# Minibinder edits against a bacterial bAvd-like domain-containing protein

The surface covered on this bacterial bAvd-like domain-containing protein was mostly helical, with a few loop residues alongside. It mixed aromatic and aliphatic side chains with both basic and acidic ones.

Target sequence: MQNFTPPPRAPAVLVKARESYSLWFKIIADFPKIYRQNLGGKIEGYFLELLENIFVSLYLSGDQKLRRLVICISKLDGVKFFLQLAWENKCIPNEKYTALSAHLDEVGRMLGGWKKGLEAKTPPRQPRGETLSCGATKRRL

The binder was a 70-residue minibinder with two helices.

Starting sequence: SKEAVKRGIQWLYNLLMIFYKMLIKLIKKYKKSGGGEESEDLKWFIKHVQNIMKELINIMKEMAEIGKQL

Predicted complex (target, then binder):
Amino acid sequence: MQNFTPPPRAPAVLVKARESYSLWFKIIADFPKIYRQNLGGKIEGYFLELLENIFVSLYLSGDQKLRRLVICISKLDGVKFFLQLAWENKCIPNEKYTALSAHLDEVGRMLGGWKKGLEAKTPPRQPRGETLSCGATKRRL
Amino acid sequence: SKEAVKRGIQWLYNLLMIFYKMLIKLIKKYKKSGGGEESEDLKWFIKHVQNIMKELINIMKEMAEIGKQL
Repeated sequence: MQNFTPPPRAPAVLVKARESYSLWFKIIADFPKIYRQNLGGKIEGYFLELLENIFVSLYLSGDQKLRRLVICISKLDGVKFFLQLAWENKCIPNEKYTALSAHLDEVGRMLGGWKKGLEAKTPPRQPRGETLSCGATKRRL
Repeated sequence: SKEAVKRGIQWLYNLLMIFYKMLIKLIKKYKKSGGGEESEDLKWFIKHVQNIMKELINIMKEMAEIGKQL
């Protein structure tokens, strides 16, 4: 009776992010038990927040969607950082880490492209904070 | 649109119910386990499913807020 499929015509980034989570779901099941609650839980938390923000952004427009996409990128970066840390501590086999990292890189490219496309239609929130004297040119980037 | 948001919430609810059924089965298995490694794995999986359900509920709340603005 239940329908497990996502809404029709889910955008590619959501599909890829869900595929990435499916890989992660298999990884955490075999995660070393002493690291699962802390390091594994941290990765899981960022991953679920990433999925949440991607899903909610589908239903927003304009500046609200842009703000949500910035959050998506931040959560993705958190997943990547702690995932690499887990791999460095031998929690994840190389083959699975490589596969999941490639999926996450693709999600990142899609989020960046999506955000860039929205910025072309919506003026940037804070084009610069600058003004001033020393170091100003370094802050524009 | 309001209709799209309502369908999105219904999707999330259906997914939540799947995890709820999984949670109930895990709890039954945990109560039958005799301790040791199996019991600790089940305890972890129970917490894992609970965290997923908590996030789904949070998403449903955000979707409801979006629907109010429409």

All structures and binding outcomes here were computed, and none was measured in an experiment. Each candidate was made from, and compared with, the best design so far, called the parent. Edits always refer to binder residues.

## F45Y

The first candidate added a hydroxyl to F45 in helix 2. The starting design had no reliable placement on the target, so the old ring had no assignable contacts. By the model, the candidate was about as likely to bind as the parent. Its placement was also uncertain, and the edit was not kept.

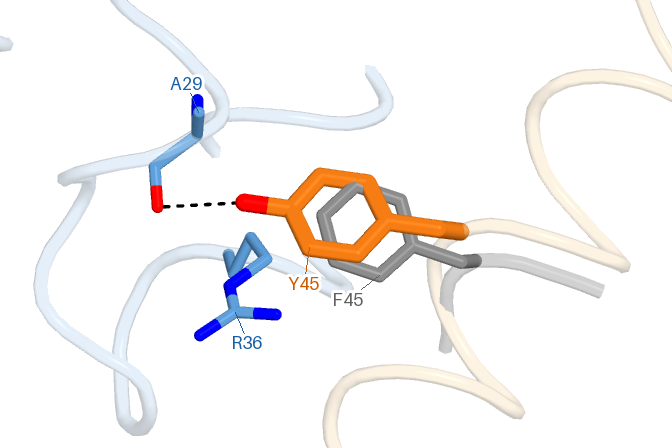
F45Y is shown near target A29 and R36, with the old side chain gray, the new one orange and target residues blue. Throughout, dashed lines are the polar contacts of just the one model drawn; the description keeps to bonds found in a majority of the models.

## W11M/W44D/I66V

These edits replaced W11 in helix 1 with methionine and, in helix 2, W44 with aspartate and I66 with valine. The old residues' partners were unknown. The model rated this candidate less likely to bind. It too lacked a dependable pose, so contacts could not explain the drop.

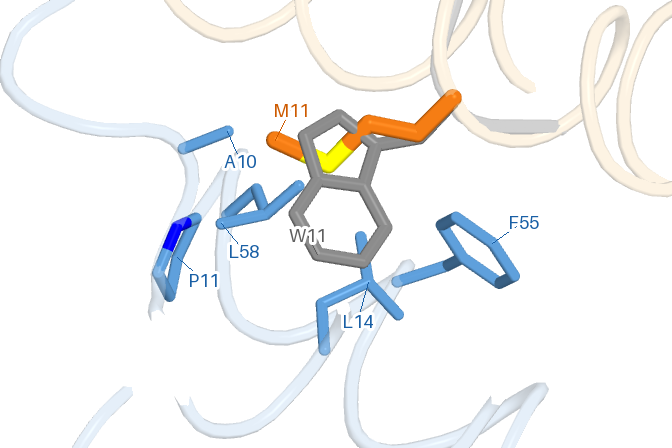
W11M is shown near target L14, F55 and L58, with the parent overlaid on the candidate's pose.

## W11Y/I18E/E55R

In helix 1, W11 became a smaller aromatic and I18 an acid, while E55 in helix 2 reversed its charge. None had known contacts in the parent. This candidate was far more likely to bind, by the model, and became the parent.

The binder now had a credible pose. Its Y11 hydrogen-bonded to target R18 and rested against target F55. Binder R55 lay along target L48 and E52, forming a salt bridge with the latter, while binder E18 had no consistent partner. Arginine plausibly suited an acidic patch that would repel glutamate, and tyrosine offered both a ring and a polar tip, but no edit was isolated.

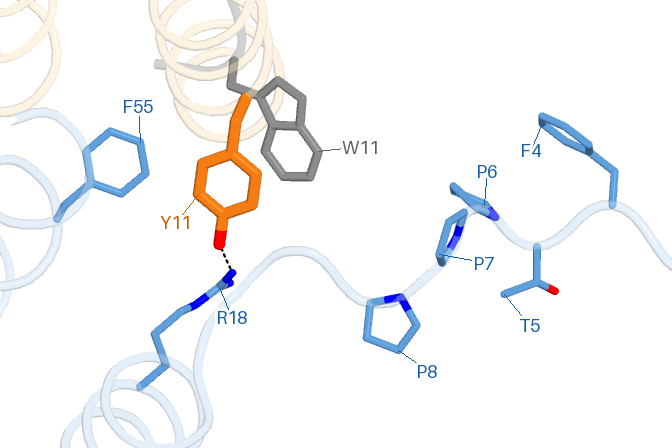
W11Y is shown with target residues including P7, R18 and F55.

## Y11L/E37P/E62H

This candidate replaced Y11, the partner of target R18 and F55, and two helix 2 glutamates. Binder E37 had paired with target K33, and binder E62 had paired with target R68 while touching V56. Binding became far less likely in the model, and the pose was no longer trustworthy. Losing a hydrogen bond and two salt bridges could explain that, as could proline's backbone constraints.

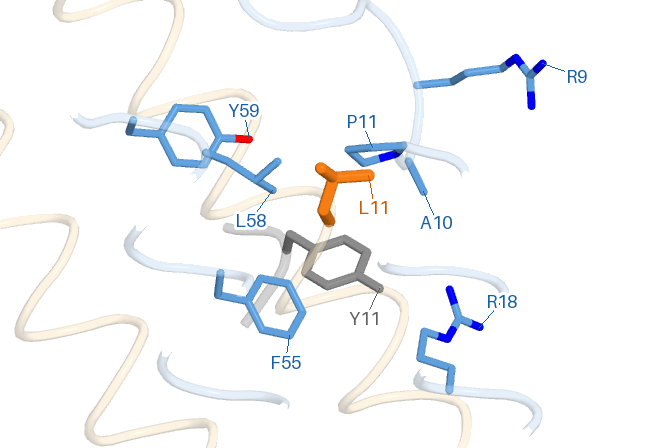
Y11L is shown near target R18, F55 and Y59.

## D41L

D41 in helix 2, which formed salt bridges with target K33 and R36, became leucine. The model judged the candidate less likely to bind.

Leucine touched target A29 and R36, and binder Y11 and F45 picked up target P7 and I28, respectively. However, both aspartate salt bridges disappeared, as did the one from binder E37 to target K33. Charge pairing at this basic patch seemed worth more than the added nonpolar contact.

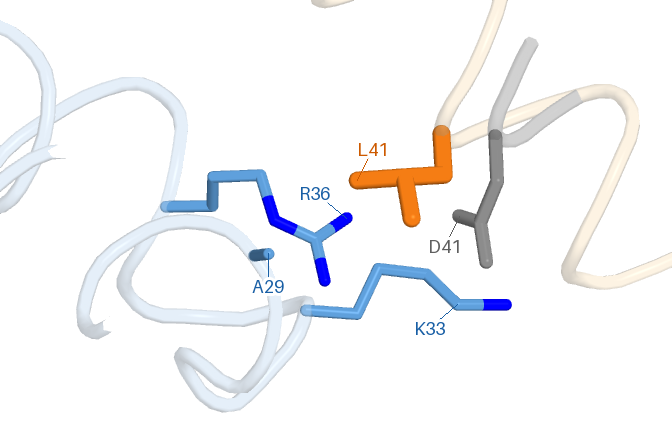
D41L is shown with target A29, K33 and R36.

## G8F/E37Q/F45V

Before these edits, binder G8 in helix 1 grazed target F55 and Y59, binder E37 paired with target K33, and binder F45 sat against target A29. The candidate came out far less likely to bind in the model, with no settled pose. Phenylalanine may have crowded the space at position 8, though the lost charge and the smaller residue at 45 were equally possible causes.

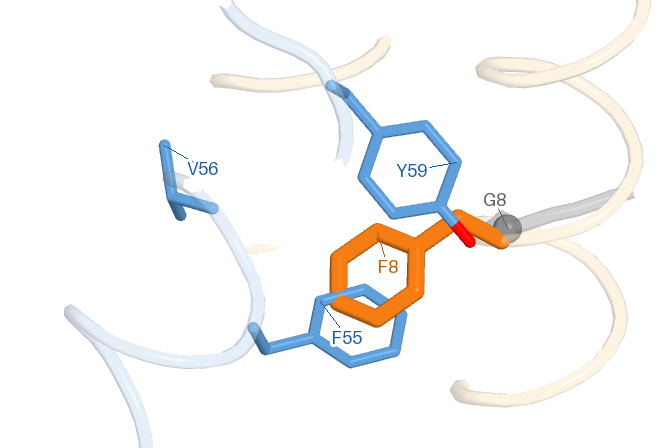
G8F is overlaid on the parent's pose beside target F55, V56 and Y59.

## L15Y

Tyrosine replaced L15, a helix 1 residue that only brushed target R18. By the model, this made the design less likely to bind. Y15 did form a hydrogen bond to target R18, so the contacts did not explain the decline. The larger, more polar ring may have fitted the site poorly.

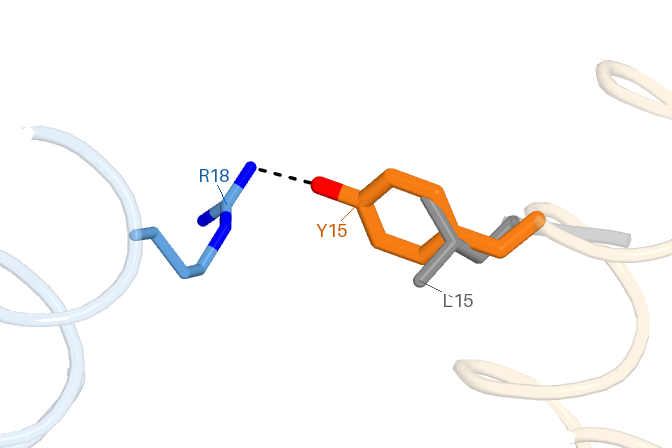
L15Y is shown beside target R18.

## W44Y

W44 in helix 2 lay against target I28 and R36 and was exchanged for tyrosine. The modelled likelihood of binding stayed about the same, and the parent was retained. Y44 kept target R36 and touched Q37 in place of I28, suggesting that either flat ring could lie along the arginine.

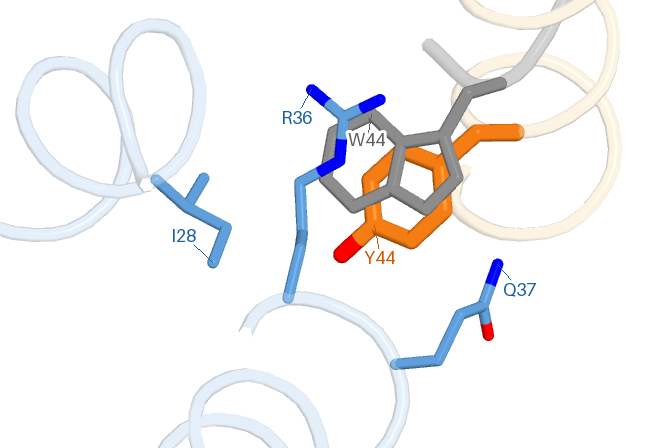
W44Y is shown with target I28, R36 and Q37.

## R7A/M22V/Q69L

In helix 1, R7 had no lasting target contact and M22 skimmed target F25. In helix 2, Q69 just reached target Q64. With all three replaced, the model found the design less likely to bind. None of the new residues held a contact. Shortening M22 to valine, a poorer helix former, may have mattered, but such faint contacts left the cause unclear.

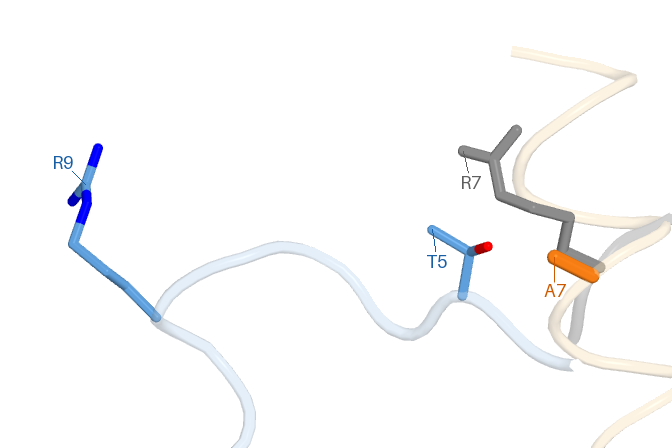
R7A is shown near target T5 and R9.

## M22F/R55E/M63R

This candidate enlarged M22 near target F25, returned R55 to glutamate beside target L48 and E52, and put arginine at M63, a helix 2 residue resting on target F55 and Y59. It was far less likely to bind, according to the model, and could not be placed reliably. An acid facing target E52 and a charge on a nonpolar patch were both plausible liabilities, although neither was tested alone.

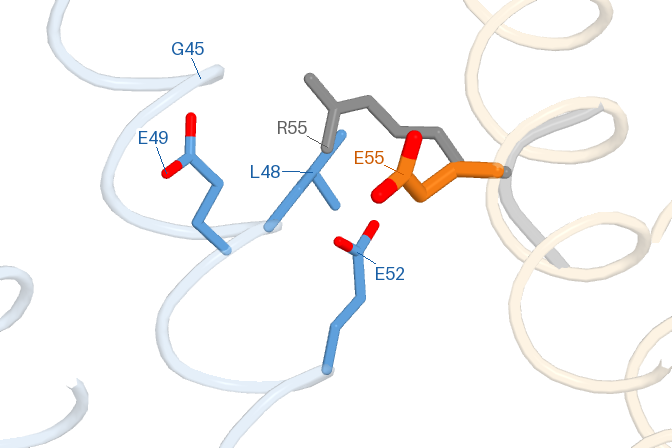
R55E is overlaid on the parent's pose near target L48, E49 and E52.

## G8D/D41G/W44Y

Aspartate replaced G8 next to target F55 and Y59, glycine replaced D41 opposite target K33 and R36, and tyrosine replaced W44 on target I28 and R36. The model made binding far less likely and gave no convincing pose. Since W44Y alone had changed little, suspicion fell on the other edits, which put a charge beside aromatic rings and removed salt bridges.

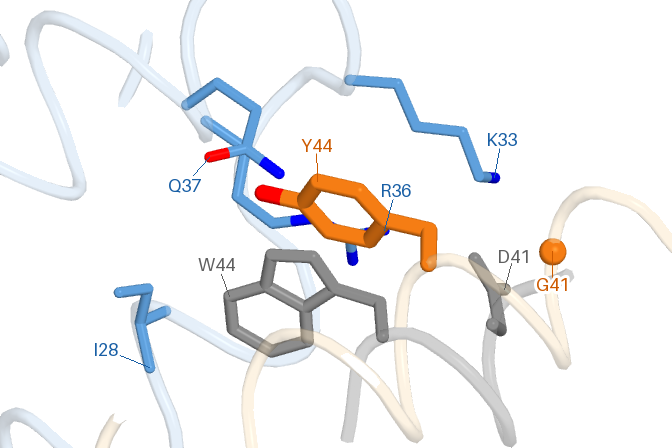
W44Y and D41G are overlaid on the parent's pose with target I28, K33, R36 and Q37.

## W44K

Here lysine took the place of the tryptophan lying on target I28 and R36. That single edit left the design far less likely to bind, by the model, and its placement became uncertain. Unlike tyrosine, lysine offered no ring and brought a positive charge toward target K33 and R36, so lost packing and repulsion probably both contributed.

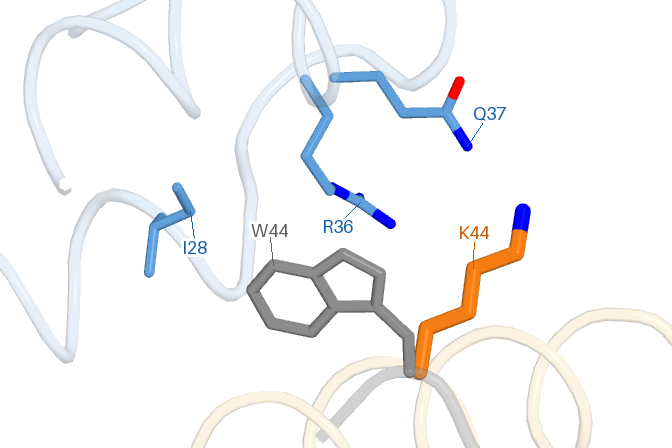
W44K is shown near target I28, R36 and Q37.

## V5I/Q10E/N51H

In helix 1, V5 touched target Y59 and Q10 had no regular partner, while N51 in helix 2 grazed target L48. The model saw essentially no change in how likely the design was to bind, so the parent stayed. I5, E10 and H51 reproduced the old contact pattern, which suggested some tolerance at these positions.

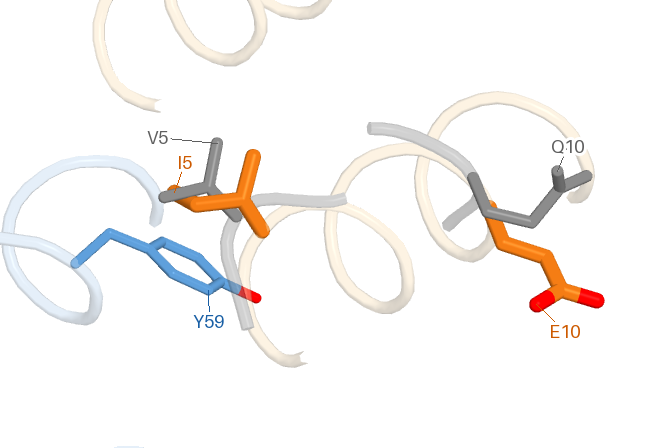
V5I and Q10E are shown with target Y59.

## G8W/L12V/M63I

All three edits surrounded target F55. Binder G8 lay close to it and to target Y59, L12 in helix 1 pressed against it, and M63 contacted both rings. The candidate was rated far less likely to bind by the model, with no clear pose. Tryptophan may have been too bulky, and the two beta-branched replacements may have fitted the rings less well.

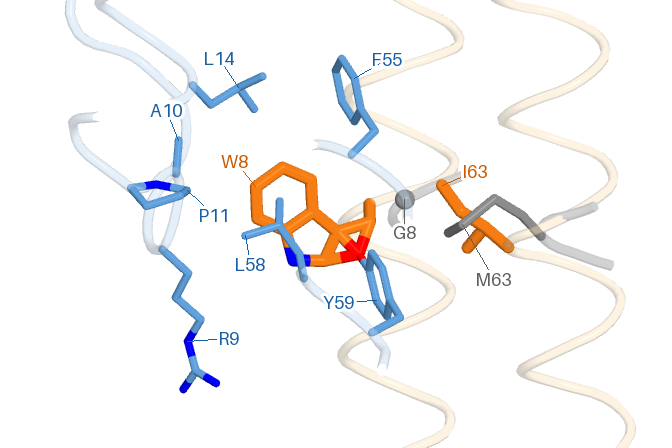
G8W and M63I are shown with target residues including L14, F55 and Y59.

## L15I

L15, in marginal contact with target R18, became its isomer isoleucine. By the model, this candidate was far more likely to bind, and it became the parent.

I15 settled against target R18. Binder Y11 gained packing with target L14 and R18, and binder F19 with target F25, although binder H48 lost a hydrogen bond to target E44. Moving the branch point apparently seated helix 1 more snugly. Taken with L15Y, this suggested that shape mattered more here than hydrogen bonding.

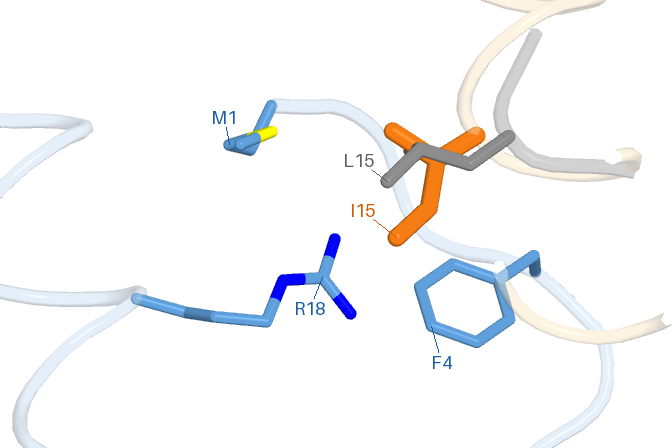
L15I is shown with target M1, F4 and R18.

## R55N/E62W/M63L

These helix 2 edits replaced R55 at target L48 and E52, E62 at target V56 and R68, and M63 at target F55 and Y59. Against the new parent, the model considered binding far less likely and produced no secure placement. Removing two salt bridges was a reasonable explanation, though tryptophan's bulk or leucine's shape could also have contributed.

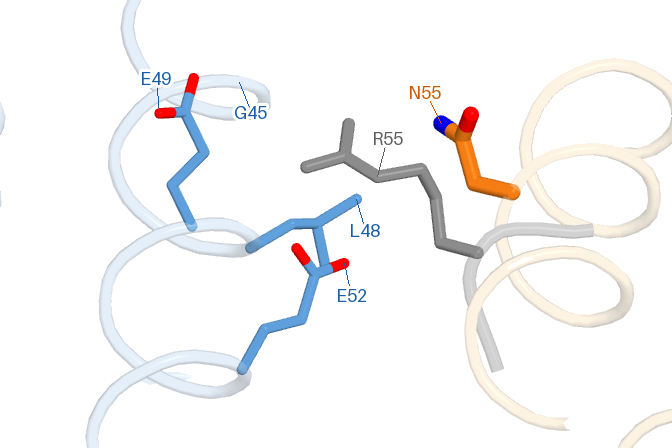
R55N is overlaid on the parent's pose near target L48, E49 and E52.

## M22N

M22, which in this parent rested on target F25, became the shorter, polar asparagine. The design was far less likely to bind, by the model. N22 held no stable contact, and packing was also lost between binder Y11 and target R18, binder F19 and target F25, and binder H48 and target I28. H48 regained its hydrogen bond to target E44. The methionine thus appeared to support packing well beyond its own site.

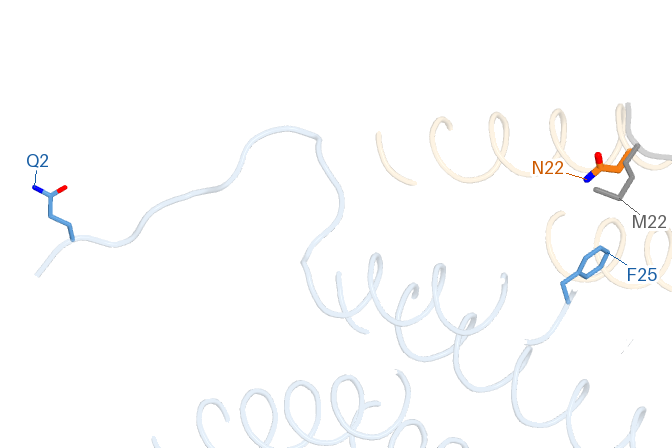
M22N is shown near target Q2 and F25.

## The design carrying W11Y/L15I/I18E/E55R

The best design overall was the L15I candidate, which inherited W11Y/I18E/E55R. By the model, it was far more likely to bind than the start, and its interface was predicted with confidence.

Final sequence: SKEAVKRGIQYLYNILMEFYKMLIKLIKKYKKSGGGEESEDLKWFIKHVQNIMKRLINIMKEMAEIGKQL

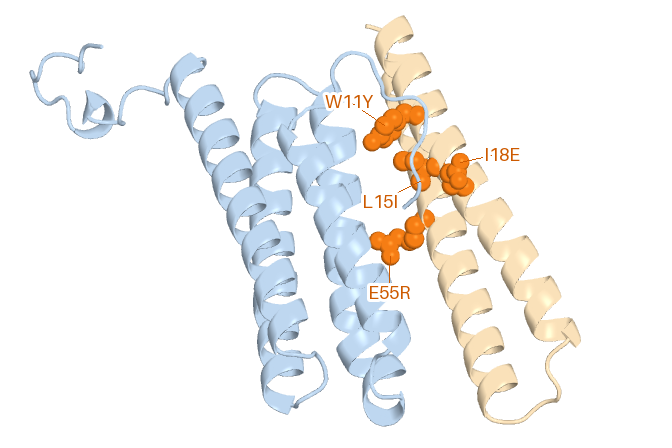
The whole final complex is shown with the target pale blue, the binder pale orange and side chains that differ from the start as orange spheres.

## What this target wanted from a binder

The predictions favored close nonpolar packing supported by matched charges. On helix 1, that meant tyrosine at 11 against target P7, L14, R18 and F55, with isoleucine at 15, which outranked both leucine and tyrosine. Target F25 was covered by hydrophobic binder residues F19, M22, F45 and I52. Binder L12 and M63 met target F55, and binder I59 met target V56.

Along helix 2, the favored design had acids at 37 and 41 for the target's K33/R36 patch, an aromatic ring at 44, arginine at 55 for target E52, and glutamate at 62 for target R68. Single edits supported the preferences at 15, 22, 41 and 44, while the rest relied on grouped edits or modelled contacts.

The predictions argued against leucine at 41, lysine at 44 and asparagine at 22. Less directly, they disfavored bulk or charge at G8, replacing M63, and removing the salt bridges. An added hydrogen bond or nonpolar contact did not by itself improve predicted binding, so each had to be weighed against what changed elsewhere in the interface.